The binder covers a largely helical surface of a DUF3572 family protein from Pseudomonadota, where hydrophobic side chains lie among a few charged ones. It is an antibody Fv with a heavy chain (HC) and a light chain (LC), each numbered sequentially. Every structure and effect on binding described here comes from computer prediction, not from measurement.

Target sequence: MALLALSWLLGDGERAERLLSLTGMTVDDLRAGASSPRILAEFIRYLEGHEADLIAAADAIGASPAALVNARIQLERQT

Starting design: VH: QVQLVESGPEMRKPGESLKISCKTSGYTSIFPAIAWVRQLPGKGLQWMGIIFLFNNLARYHPSVQGHVTMSTDSSLTTAYLQWSSLKASDTGIYYCARVRRRGATSYFLDSWGQGTLVTVSS VL: DIQLTQSPDSLAVSLGERATINCKSSQSRLSDEKLQKRFAWYQHKSGQPPKLLFFWASIRASGVSDRFSGSGSGTDFTLTIDNLQAEDVALYYCQHHTFISGNFGQGTKLEIK

Each round is compared with the template, the best design so far, which stays in place unless a replacement is named. Residues labelled HC or LC belong to the binder, and all others to the target.

HC F54, in CDR-H2, rests on L6, S7, L10 and A34, while HC Y107, in CDR-H3, hydrogen-bonds to W8. What does HC F54I/Y107R do? Predicted affinity is lower. No reliable binding pose emerges, and neither substitution can be blamed individually.

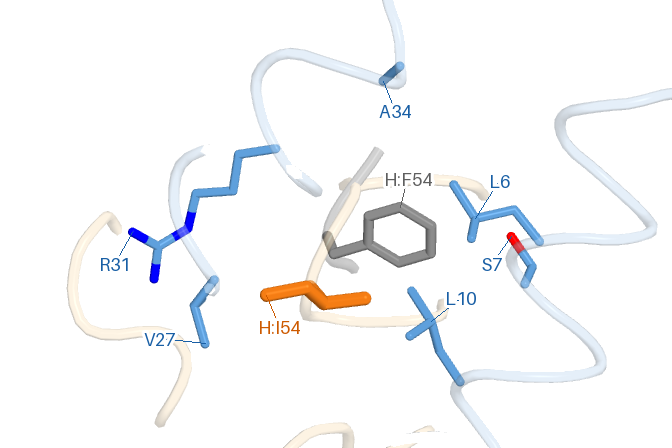
HC F54I (old side chain gray, new orange) with target residues in blue, including L6, S7, L10 and A34. In every panel, a dashed line is a polar contact in that particular model; only those that persist from model to model count as bonds in the text.

HC R101, in CDR-H3, lies against W8 and D12, hydrogen-bonds to the W8 backbone and forms a salt bridge with D12, close to R15. How does HC R101Q fare? It gives higher predicted affinity and becomes the template. Glutamine sits against G11. Relieving repulsion from R15 probably outweighs the lost salt bridge.

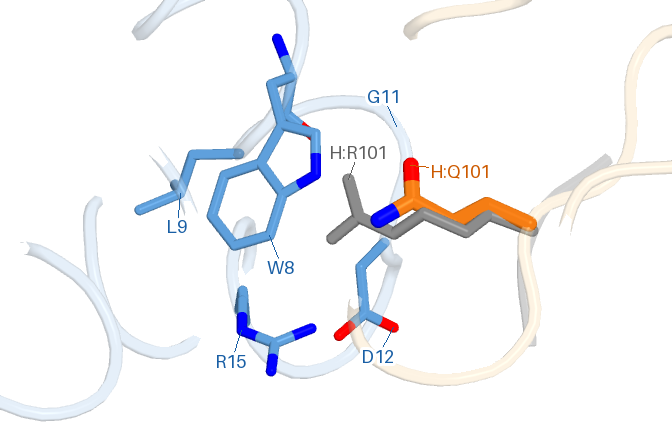
HC R101Q with W8, G11, D12 and R15.

LC I100, in CDR-L3, only grazes L4. What follows from LC I100L? Predicted affinity is essentially unchanged. Leucine settles against L4 as LC F99 loses that contact, so the gain and loss may cancel.

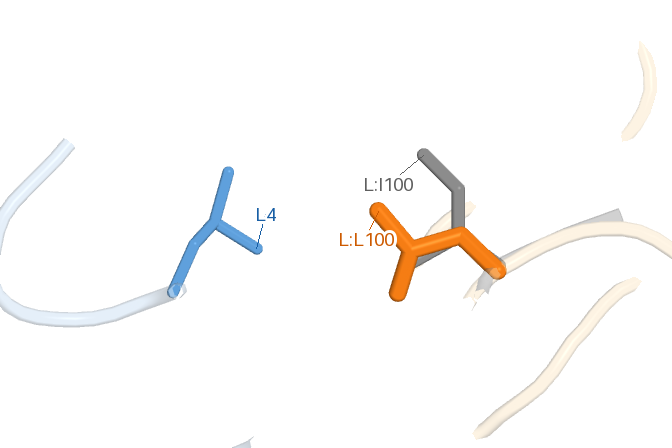
LC I100L with L4.

HC N55, in CDR-H2, hydrogen-bonds to S7. What happens with HC N55F? Predicted affinity is much higher, and this is the new template. The ring nestles among L3, L6, L10, L30 and A34, and burying this hydrophobic patch is likely worth more than the hydrogen bond. HC F54 also trades L10 for V27, and HC Q101 gains a hydrogen bond to the W8 backbone.

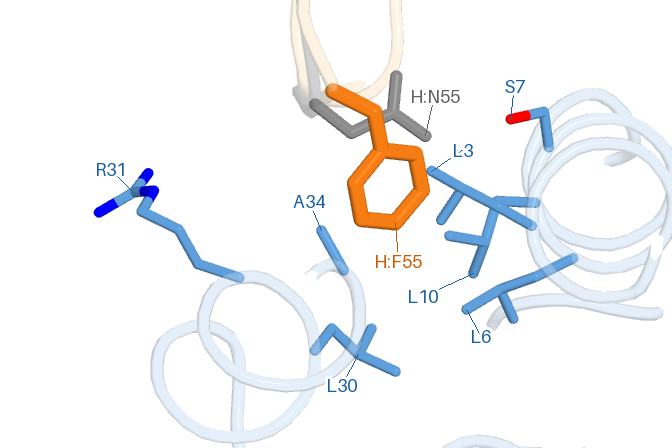
HC N55F with L3, L6, S7, L10, L30 and A34.

LC F99, in CDR-L3, touches L4, S7, W8, A60 and I61. What is the effect of LC F99A? Predicted affinity is far lower, and no pose is dependable. A methyl group presumably cannot fill the space the ring occupied.

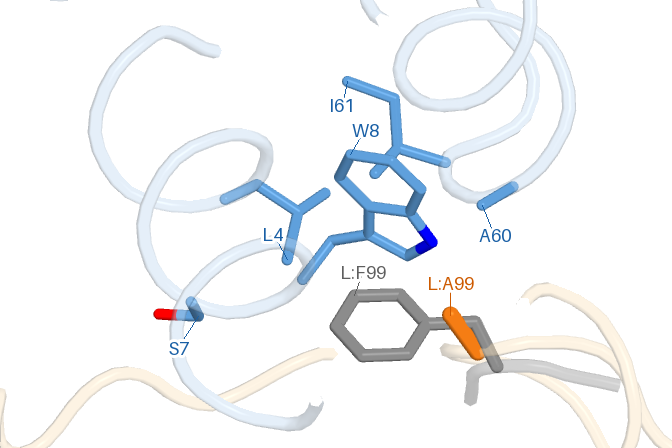
LC F99A with L4, S7, W8, A60 and I61.

LC G102 shares that loop with LC F99 but has no stable contact with the target. How about LC F99L/G102A? The pair has lower predicted affinity. Leucine retains only W8 and A60, and alanine adds no contact. Reduced packing is a plausible cause, though the substitutions are not separated.

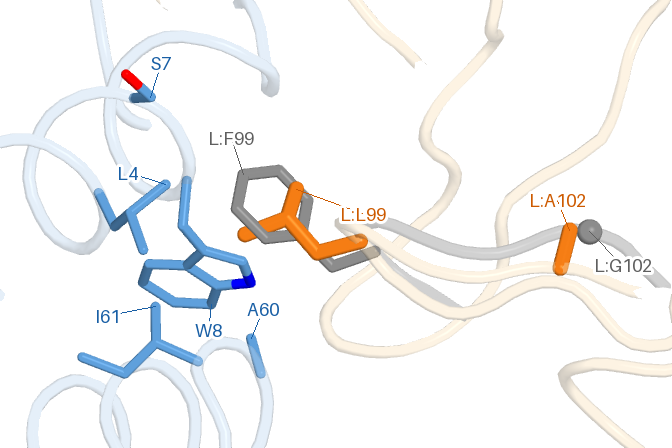
LC F99L/G102A with L4, S7, W8, A60 and I61.

HC R59, in CDR-H2, brushes L4, and HC Y107 still hydrogen-bonds to W8. Where does HC R59G/Y107L lead? To much lower predicted affinity. Neither new residue holds a contact, although HC T105 now meets A60. The missing hydrogen bond may matter, but so may the flexibility glycine brings.

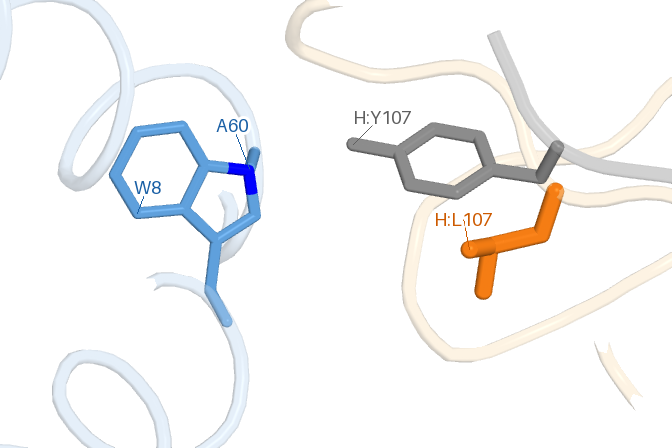
HC Y107L with W8 and A60.

HC I30, in CDR-H1, leans on V27, and LC F99 spans L4, S7, W8, A60 and I61. What comes of combining HC I30V with LC F99L? Predicted affinity is lower. Valine keeps V27, while leucine reaches L4, W8 and A60 but misses S7 and I61. Both designs carrying this leucine fall short, which suggests, without proving, that it fills the site poorly.

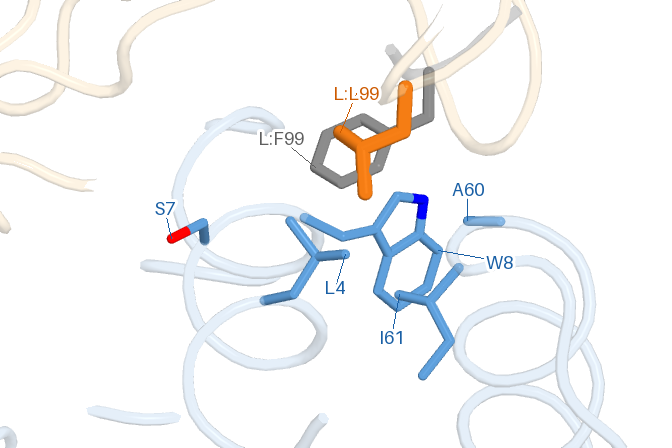
LC F99L with L4, S7, W8, A60 and I61.

HC F54 now lies against V27, L30 and R31. How does the design respond to HC F54Y? Predicted affinity ends up far lower. Tyrosine keeps V27 and R31 and hydrogen-bonds to the V27 backbone, but loses L30. Accommodating the hydroxyl may draw the ring out of its hydrophobic seat.

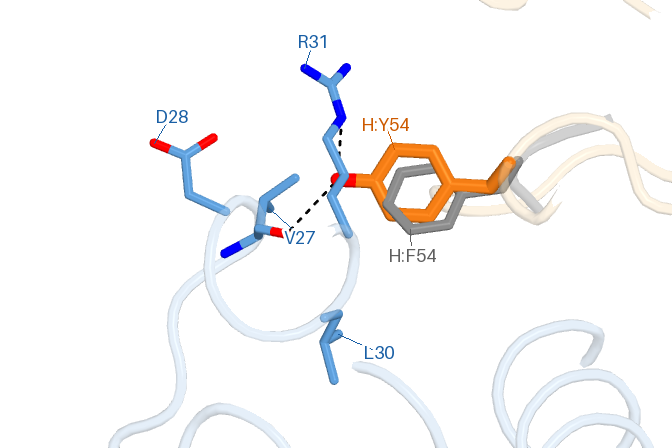
HC F54Y with V27, D28, L30 and R31.

What does LC F99S do, at the position touching L4, S7, W8, A60 and I61? It leaves predicted affinity much lower, with no trustworthy pose. Serine is probably both too small and too polar for this patch.

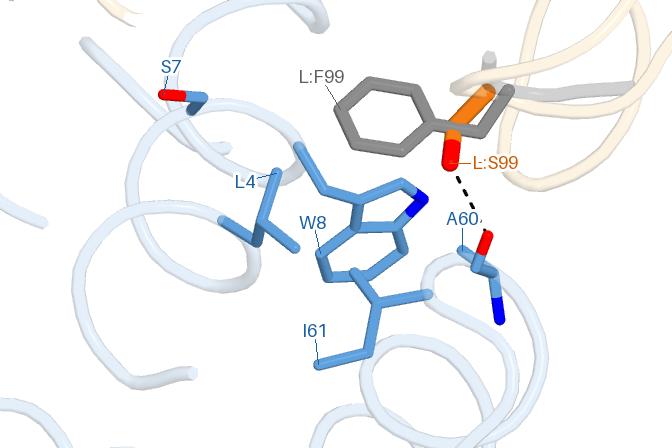
LC F99S with L4, S7, W8, A60 and I61.

HC R102, in CDR-H3, makes no lasting target contact, and LC I100 now rests on L4. What results from HC R102K with LC I100L? Predicted affinity is higher, so both enter the template. Lysine stays clear of the target and leucine keeps L4, leaving the gain unexplained by contacts. LC I100L alone was neutral on an earlier template, which does not settle the credit here.

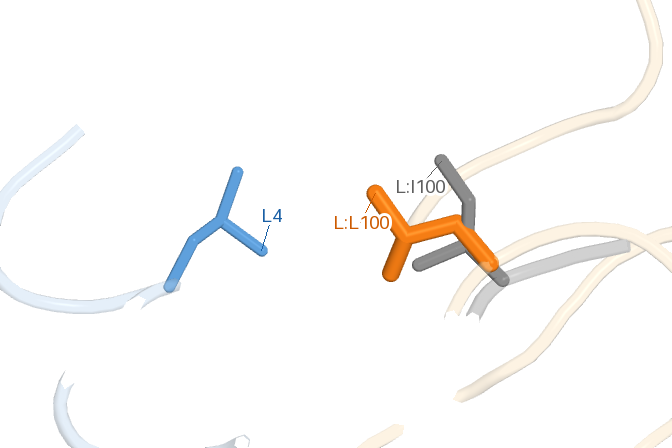
LC I100L with L4.

HC I30 touches V27, and HC F54 touches V27, L30 and R31. What about HC I30L/F54G? This design shows lower predicted affinity. Leucine preserves the V27 contact, glycine makes none, and HC F31 picks up R31. Removing the ring is the likelier cause, though it is not isolated.

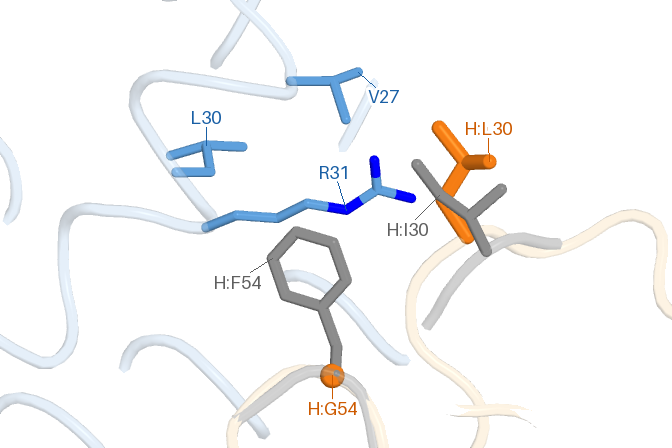
HC I30L/F54G with V27, L30 and R31.

HC R59 by now sits against L4. What does HC R59L bring? Lower predicted affinity. Leucine also contacts L4, while LC L100 shifts from L4 to I61. That rearrangement might be costly, but the contacts offer no clear explanation.

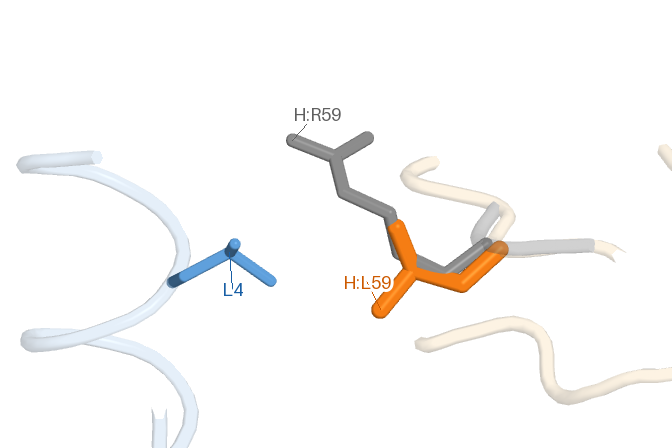
HC R59L with L4.

HC Q101 touches G11 and hydrogen-bonds to the W8 backbone, and LC F99 covers S7, W8, A60 and I61. How does HC Q101R with LC F99Y turn out? Predicted affinity is far lower. Arginine keeps the hydrogen bond and lies against W8 and D12, again near R15. Tyrosine hydrogen-bonds to the L4 and W8 backbones but gives up S7, and HC A104 loses its bond to W8. Renewed repulsion and a buried hydroxyl could each contribute.

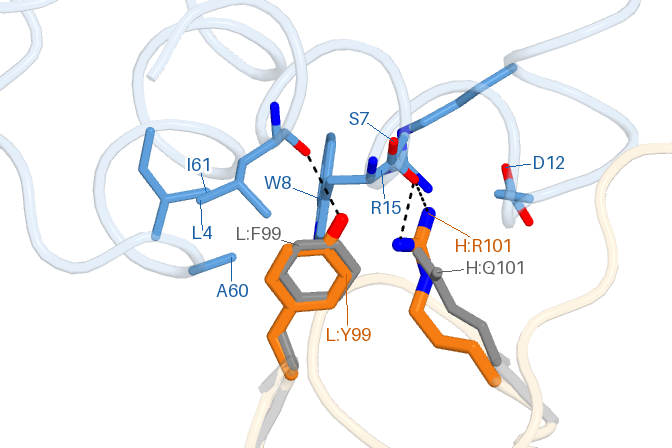
HC Q101R and LC F99Y with L4, W8, D12, R15, A60 and I61.

HC F55 contacts L3, L6, S7, L10 and A34. What happens on making HC F55I? The substitution gives much lower predicted affinity. Isoleucine reaches only L3, while HC F54 moves from V27 to L10 and HC F31 meets A16. Hydrophobicity alone seems insufficient without the ring's reach.

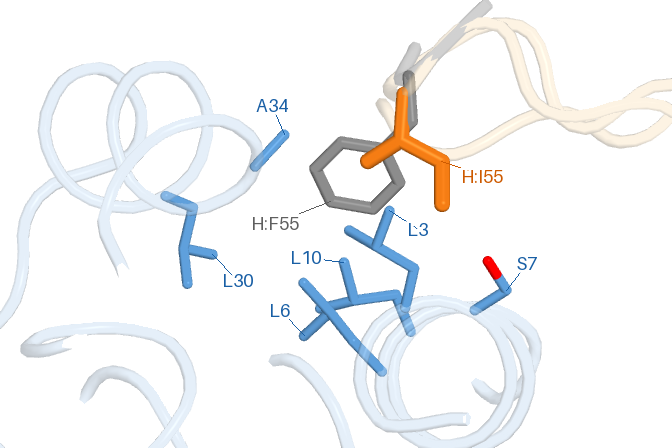
HC F55I with L3, L6, S7, L10, L30 and A34.

HC A104, in CDR-H3, hydrogen-bonds to W8 through its backbone. What is the result of HC A104Y? Predicted affinity stays about level. Tyrosine lies against W8, R15, A52 and A56 and hydrogen-bonds to D53. These additions may merely offset the lost backbone bond.

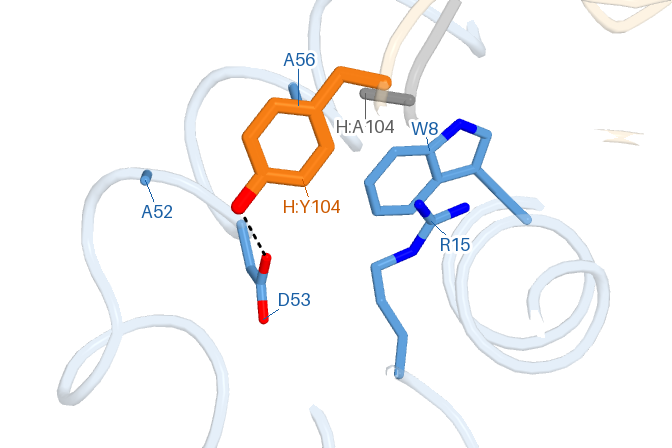
HC A104Y with W8, R15, A52, D53 and A56.

HC F54 remains on V27, L30 and R31. How does HC F54L compare? Its predicted affinity is lower. Leucine only skims L10, V27 and R31, while HC L76 in the framework gains R31 and HC F55 loses S7. The smaller side chain probably cannot match the ring's broad, flat contact.

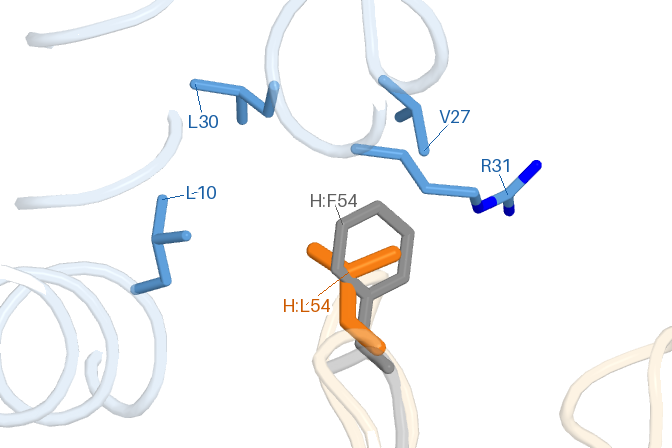
HC F54L with L10, V27, L30 and R31.

With LC F99 on S7, W8, A60 and I61, what does LC F99D do? Predicted affinity is much lower. Aspartate makes only glancing contact with D59, A60, I61 and G62. A negative charge likely suits neither the hydrophobic patch nor the neighbouring D59.

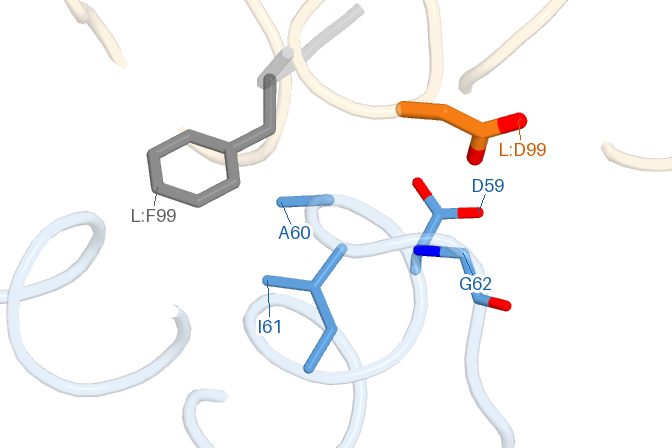
LC F99D with D59, A60, I61 and G62, the old binder overlaid on the new pose.

The best design overall carries HC N55F/R101Q/R102K and LC I100L. Its predicted affinity is much higher than the starting design's, and its interface is modelled with confidence.

Final design: VH: QVQLVESGPEMRKPGESLKISCKTSGYTSIFPAIAWVRQLPGKGLQWMGIIFLFFNLARYHPSVQGHVTMSTDSSLTTAYLQWSSLKASDTGIYYCARVRQKGATSYFLDSWGQGTLVTVSS VL: DIQLTQSPDSLAVSLGERATINCKSSQSRLSDEKLQKRFAWYQHKSGQPPKLLFFWASIRASGVSDRFSGSGSGTDFTLTIDNLQAEDVALYYCQHHTFLSGNFGQGTKLEIK

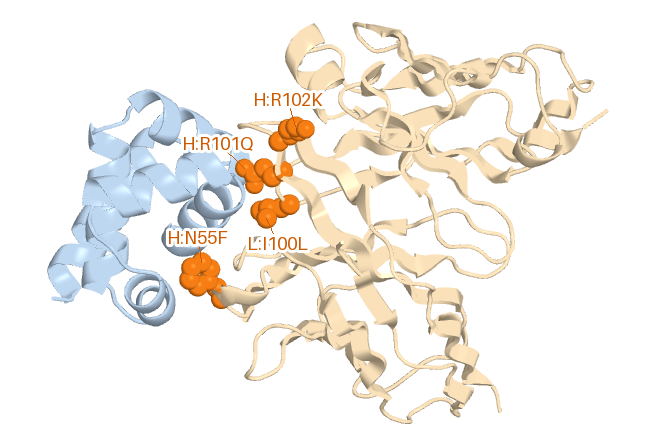
The final complex, target in pale blue and binder in pale orange, with side chains that differ from the start as orange spheres.

For this target, the predictions favor phenylalanine at three positions: HC 55 against L3, L6, L10 and A34, HC 54 against V27, L30 and R31, and LC 99 against W8, A60 and I61. They also favor neutral glutamine over arginine at HC 101, near R15, and arginine over leucine at HC 59.

The modelled interface further rests on hydrogen bonds to W8 from HC Q101, HC A104 and HC Y107, and on hydrophobic contacts from HC I30, HC F31, HC F52, HC L57 and LC L100. LC K34 and LC R38 form salt bridges with D59. Most of these supporting residues were never varied alone, so their individual worth is uncertain.

The predictions argue against replacing the three key rings with smaller, polar or charged side chains, and even against tyrosine at HC 54. Extra hydrogen bonds appear to be a poor exchange for close hydrophobic packing on this surface.